# Substitutions at the interface of a minibinder with HmoA

The target is the heme-degrading monooxygenase HmoA from Actinomycetes.

Target sequence: MSRVRVLLYLRGADTAQVERAYHRISTSLAGTPGLLGNELLRSPHDPAEMAVLSEWSSLEEFDVWERGPGHRASTAPLRDHQDGSRARPFAIYQVVSEYRADALS

Starting binder sequence: MSIEEELELLRRMRRDQKREVRRLLRRNRRRHGPNPRAQRMLNVADELLDEVEEYEESGGDKSSVAGFAWMVNFMVSMLLATAARNL

The predicted pose of the binder on its target:
Amino acid sequence: MSRVRVLLYLRGADTAQVERAYHRISTSLAGTPGLLGNELLRSPHDPAEMAVLSEWSSLEEFDVWERGPGHRASTAPLRDHQDGSRARPFAIYQVVSEYRADALS
Amino acid sequence: MSIEEELELLRRMRRDQKREVRRLLRRNRRRHGPNPRAQRMLNVADELLDEVEEYEESGGDKSSVAGFAWMVNFMVSMLLATAARNL
């Protein structure tokens, strides 16, 4: 099964607040089955725009989390088409193709 | 969805997650040998849910509050699912 990448888009929060919360959560998530890792990102073009990128070993492993406790209609707005061409807070992609520099060298 | 409706949805989800944290904490306490990793995960979840509430109550910008609340909701869901698997 293809790996899954999940992007959660963030707007304009206090950068230090977001980073502290991100680190506390991420250190607690070590060893989660199916979660390969995550990253906190910031746009170089708009420093107020940040994102969390998580990677899952498969869609099945992501679905186990998605159907787990504390997760419910929270993803419904992300599945609907939203007007206004605004970034959704949450986007899910399967990896179709990937090139890495270390694999090419 | 208006920003006000989005914030209300996020509050509802946060209340549900707080209930789940309490439920899982009770389940961990009933074990013969409570799981310390699950305990730490649940404590972090509880603290972050409180931080979102405090941020909103302090009058933070509504878009910023919503973004932070979505991040906490998303990542706390992972913490709760992971903790539950160990209980």

All structures and effects on binding described here are computational predictions, not measurements.

## Around target Gln17 and Arg24

Y55A+F68D is predicted to destabilize the complex severely, so the starting design remains the baseline. Binder Tyr55 in helix 2 originally rests against target Gln17, and binder Phe68 in helix 3 covers target Gln17, Val18 and Ala21. The mutant cannot be placed reliably on the target. Removing both rings and bringing a carboxylate to a largely nonpolar patch is a plausible cause, although the effects of the substitutions cannot be separated.

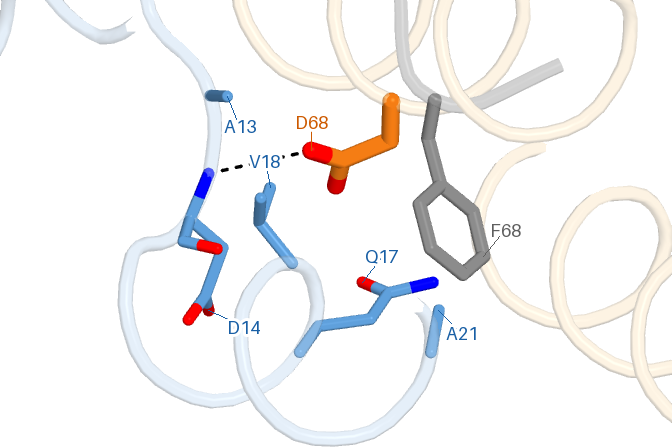
F68D is shown with target Gln17, Val18 and Ala21, with the old side chain in gray, the new one in orange and target residues in blue. Dashes in these pictures mark polar contacts in a single prediction; the text follows the consensus of the predictions, so the two can differ.

E53R produces predicted binding about equivalent to the baseline and is not retained. Neither glutamate nor arginine at this helix 2 position makes a lasting contact with the target, which probably explains why the charge reversal is tolerated.

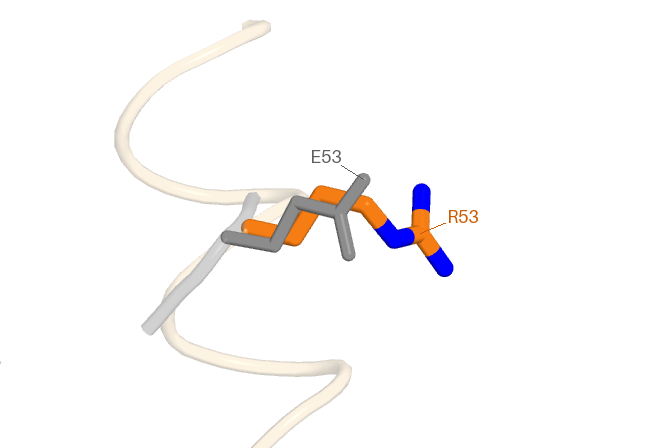
E53R is shown on the binder, with no target residue near enough to be drawn.

The binder bearing V44E is predicted to perform like the baseline, which stays in place. Binder Val44 in helix 2 lies against target Arg24, and glutamate preserves that contact while adding a salt bridge. Binder Glu47 and Glu51 already pair with this arginine, so another acidic partner may have little to offer.

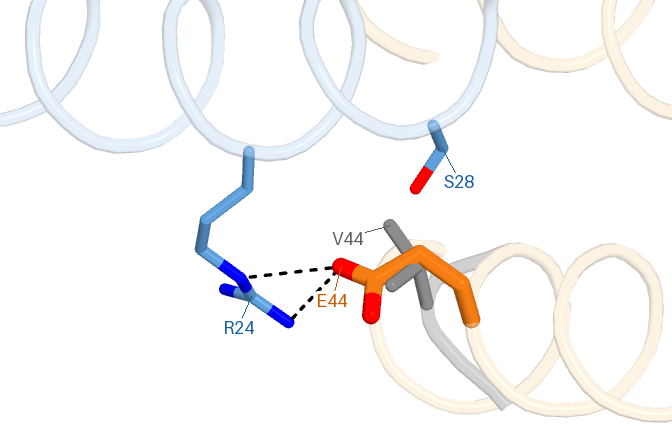
V44E is shown with target Arg24 and Ser28.

## Binder helix 3 and its flanking helices

With D16F+G67A, predicted binding goes up, and this mutant becomes the baseline. In helix 1, binder Asp16 has no persistent partner, whereas Phe16 lies against target Ala73 and Ser74. In helix 3, binder Gly67 only grazes target Leu10 and Arg11, whereas Ala67 settles against target Leu10 and Ala13. Binder Ser77 also gains a hydrogen bond to target Trp65. Both substitutions add nonpolar contact, and alanine generally suits a helix better than glycine, so either or both could be responsible.

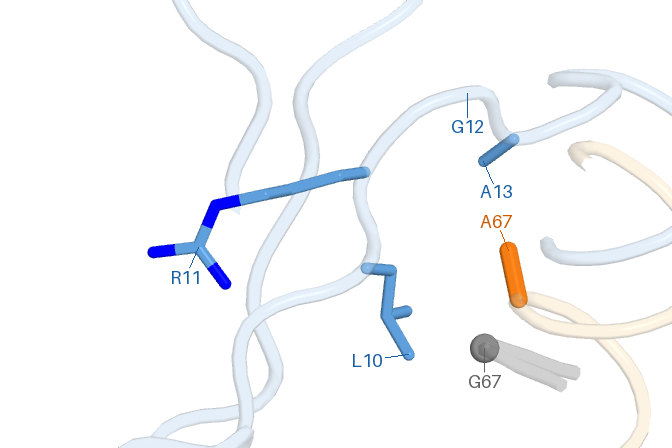
G67A is shown with target Leu10, Arg11, Gly12 and Ala13.

When R85K is introduced, predicted affinity holds, and the baseline keeps its arginine. Binder Arg85, near the end of helix 3, touches target Pro33, hydrogen-bonds to its backbone and forms a salt bridge with target Glu61. Lysine preserves only the salt bridge, suggesting that the proline contacts are dispensable.

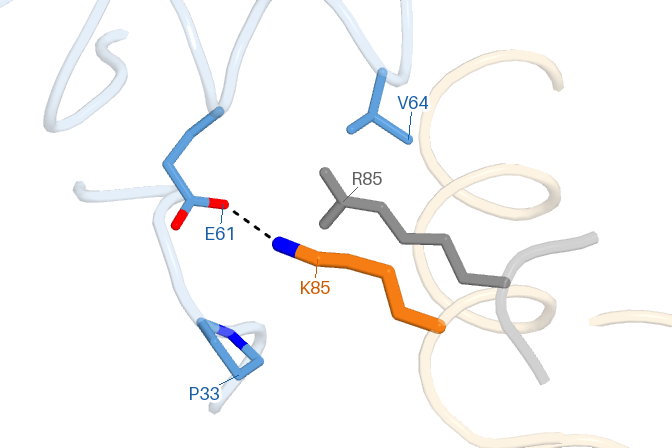
R85K is shown with target Pro33, Glu61 and Val64.

Carrying Y55A+A67D, the design is expected to bind more weakly than the baseline and is set aside. Shortening binder Tyr55 removes its contact with target Gln17. Binder Asp67 still touches target Leu10 and hydrogen-bonds to the backbone of target Arg11, but loses alanine's contact with target Ala13. The cost may come from the missing ring, from partly burying a charge beside a leucine, or from both.

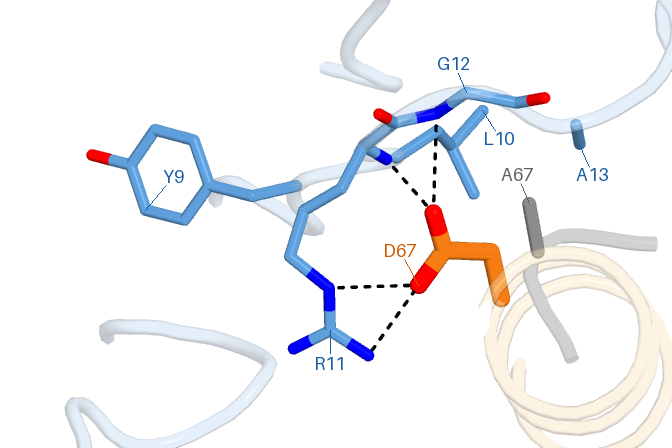
A67D is shown with the target segment from Tyr9 to Ala13.

M75V destabilizes the modelled complex and is not kept. Binder Met75 reaches from helix 3 to target Tyr22, Ile25 and Val52, while valine meets target Leu29 instead. The binder shifts, and its Leu48 loses target Ala21 and Ile25 while its Arg37 loses a hydrogen bond to the backbone of target Ala30. The short, branched valine apparently cannot fill the space that methionine occupies, which may disturb the seating of helix 2.

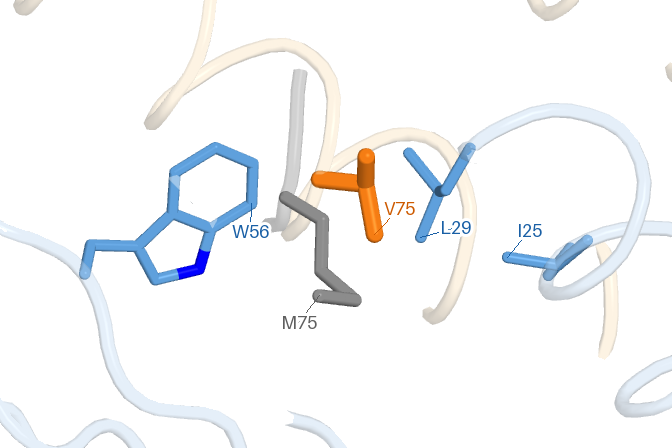
M75V is shown with target Ile25, Leu29 and Trp56, with the old binder superimposed on the new pose.

A67H+N73S produces looser predicted binding, leaving the baseline as it is. Binder His67 retains alanine's contact with target Leu10 but not with target Ala13, and nearby binder Ser64 loses its hydrogen bond to the backbone of target Gly12. Binder Asn73 only brushes target Ser74, and its serine replacement has no stable partner. Histidine may fit poorly against the target loop, although a contribution from N73S cannot be excluded.

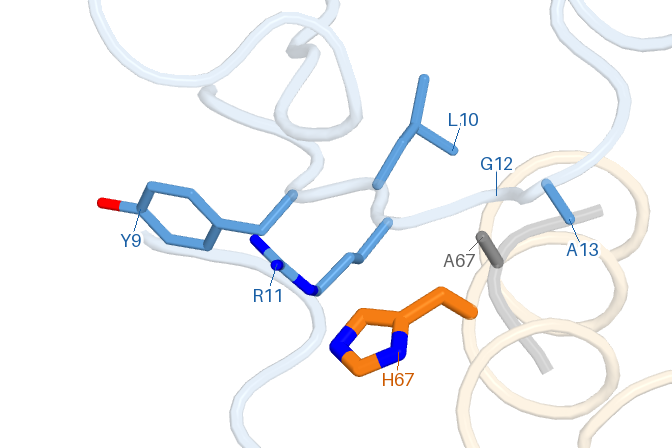
A67H is shown with target Tyr9 through Ala13.

The S63P mutant is computed to perform much like the baseline and is not carried forward. Serine and proline both sit at the fringe of target Arg11 and Gly12. Proline is often tolerated at the beginning of a helix, and this position early in binder helix 3 appears to ask little of its side chain.

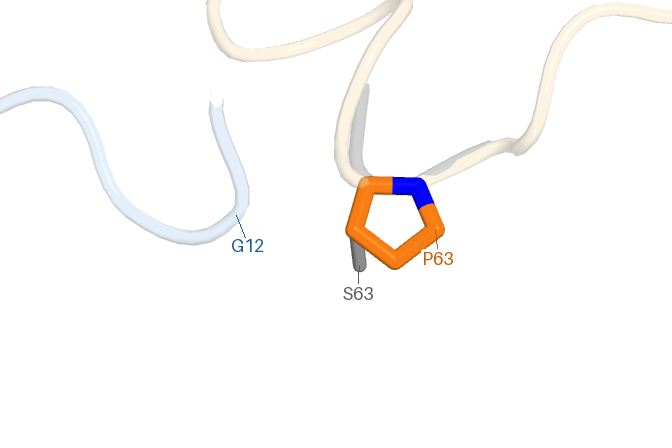
S63P is shown with target Gly12.

With S77T, predicted binding goes down, so serine stays. Binder Ser77 in helix 3 lies against target Trp65 and His71 and hydrogen-bonds to the tryptophan through both backbone and side chain. Threonine keeps the packing and the backbone bond but loses the side-chain bond, and binder Met78 loses target Leu35. The added methyl group may keep the hydroxyl from adopting a suitable orientation.

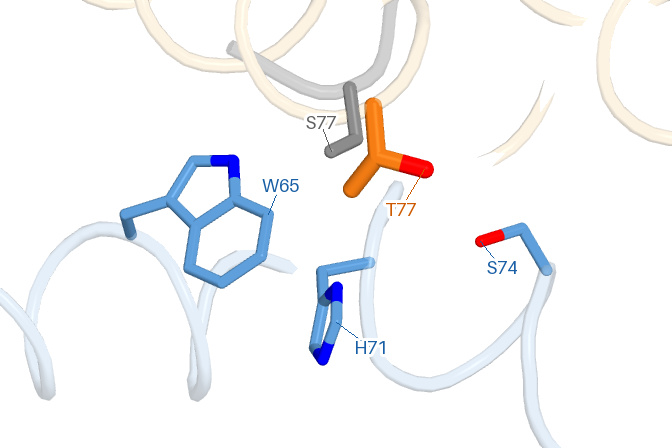
S77T is shown with target Trp65, His71 and Ser74.

## Where helix 3 faces the target's strands

When M71L is introduced, predicted affinity rises, and the mutant becomes the baseline. Binder Met71 contacts target Leu10, Val18, Ala21 and Val52, and leucine keeps all but Val52. Binder Ser64 gains a backbone-to-backbone hydrogen bond with target Gly12, while binder Phe16 loses target Ser74. Leucine is similarly hydrophobic but less flexible than methionine, and it may seat the helix better against the neighboring target loop.

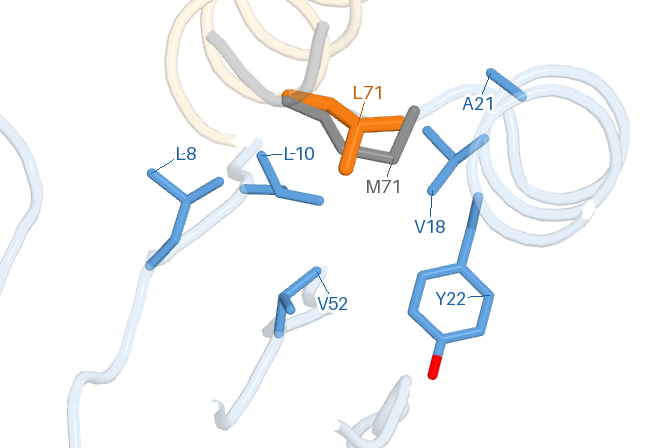
M71L is shown with target Leu8, Leu10, Val18, Ala21, Tyr22 and Val52.

Carrying A67W, the design is expected to be a far weaker binder than the baseline and is discarded. Binder Ala67 touches target Ala13, whereas tryptophan lies against target Leu10 and Arg11 and hydrogen-bonds to the latter's backbone. The backbone-to-backbone bond between binder Ser64 and target Gly12 disappears. A bulky residue here probably holds the helix away from the loop despite making contacts of its own, a reading consistent with the aspartate and histidine mutants.

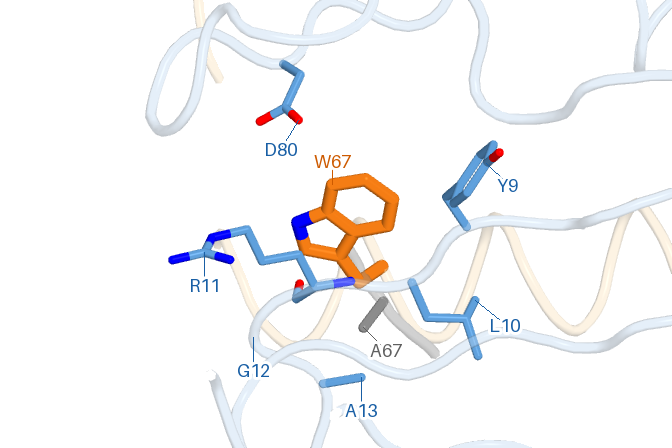
A67W is shown with target Tyr9 through Ala13 and Asp80.

M78W+A81L strongly destabilizes the modelled complex, and neither substitution is kept. Binder Met78 sits among target Leu29, Trp56 and Trp65. Tryptophan at this position gives up target Trp65 and adds target Leu35 and Ser54. Binder Ala81 scarcely reaches target Trp65, while Leu81 meets target Val64. In helix 1, binder Leu9 loses target Pro77 and Leu78. Enlarging side chains a helical turn apart may overfill this region and unsettle distant contacts, but neither is tested alone.

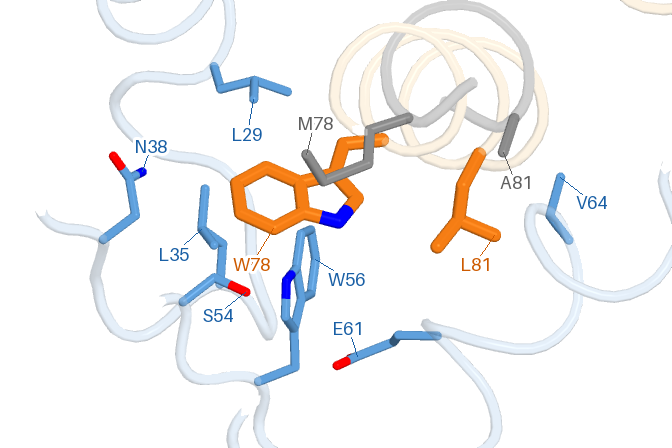
M78W+A81L is shown with target residues including Leu29, Leu35, Ser54, Trp56 and Val64.

L71K produces much looser predicted binding than the baseline, so leucine is retained. Binder Leu71 nestles among target Leu10, Val18 and Ala21, whereas the lysine mutant yields no dependable bound arrangement. These nonpolar side chains cannot compensate a buried charge, which would explain why the site accommodates methionine and leucine but not lysine.

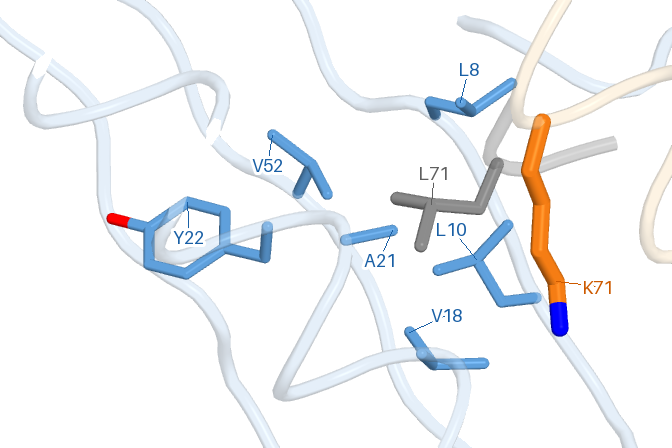
L71K is shown with target residues including Leu10, Val18 and Ala21.

## Binder helix 1 and the interface periphery

The binder bearing H32G+N73I is predicted to outperform the baseline and replaces it. Binder position 32 lies in a loop and has no persistent target contact as histidine or glycine. Binder Asn73 grazes target Ser74, while Ile73 has no regular partner. Elsewhere, binder Glu20 gains contact with target Gly70, and the backbone of binder Ser77 gains a hydrogen bond to target Trp65. Contacts at the substituted positions do not explain the improvement, which may be an indirect effect of either change on the binder's shape.

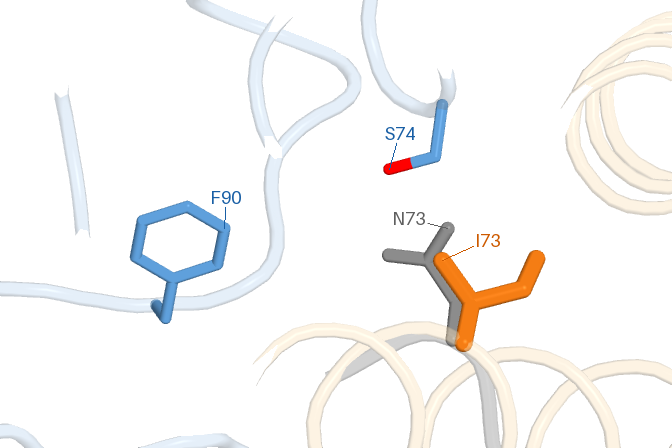
N73I is shown with target Ser74 and Phe90.

With L9R, predicted binding goes down, and the substitution is dropped. Binder Leu9 in helix 1 rests on target Pro77 and Leu78. Arginine instead lies against target His81 and hydrogen-bonds to it. Binder Met1 loses target His81 and Ala87, and binder Arg12 loses target Pro77. The new polar interaction seems a poor exchange for the packing along this end of the helix.

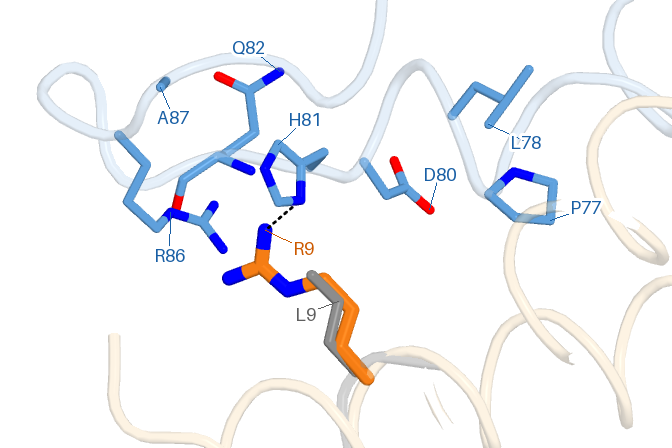
L9R is shown with target residues including Pro77, Leu78, His81 and Ala87.

## The interface as a whole

The best design carries D16F+H32G+G67A+M71L+N73I and is predicted to bind far better than the starting design, with a confidently modelled interface.

Final binder sequence: MSIEEELELLRRMRRFQKREVRRLLRRNRRRGGPNPRAQRMLNVADELLDEVEEYEESGGDKSSVAAFAWLVIFMVSMLLATAARNL

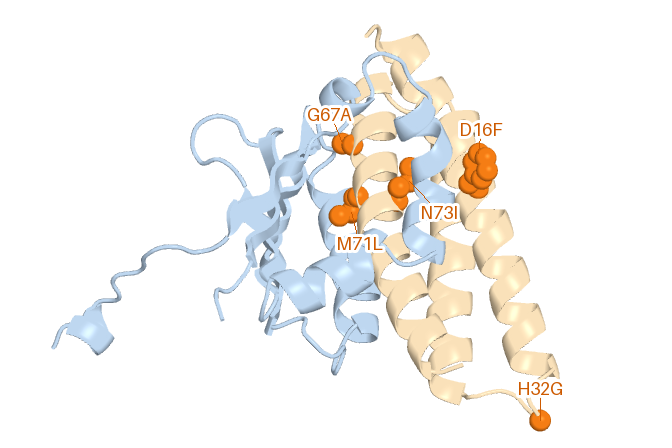
The final complex is shown with the target in pale blue, the binder in pale orange and side chains that differ from the start as orange spheres.

The predictions favor an interface built on a hydrophobic face of binder helix 3, with side chains matched to the available space. Binder position 71 does best with leucine, facing target Leu10 and Val18. Binder position 75 favors the reach of methionine over valine toward target Tyr22 and Ile25. Alanine suits binder position 67 beside the target's Gly12–Ala13 loop, and serine is preferred to threonine at binder position 77 beside target Trp65. In helix 1, binder Leu9 supplies nonpolar contact with target Pro77 and Leu78.

Support for binder Phe16, Gly32 and Ile73, and for keeping binder Tyr55, Phe68, Met78 and Ala81, comes only from paired substitutions. Those results are consistent with aromatic residues facing target Gln17, Ala21 and Ala73, and a flexible nonpolar chain between target Trp56 and Trp65. Salt bridges to target Arg24 and Glu61 border the interface, but an additional acid at binder position 44 brings no predicted gain, nor do the changes tried at binder positions 53, 63 and 85.

The predictions disfavor charged residues at the binder's nonpolar contact sites, bulk at position 67, shortening at position 75 and joint enlargement of positions 78 and 81. They favor preserving close nonpolar fit over gaining a hydrogen bond at its expense.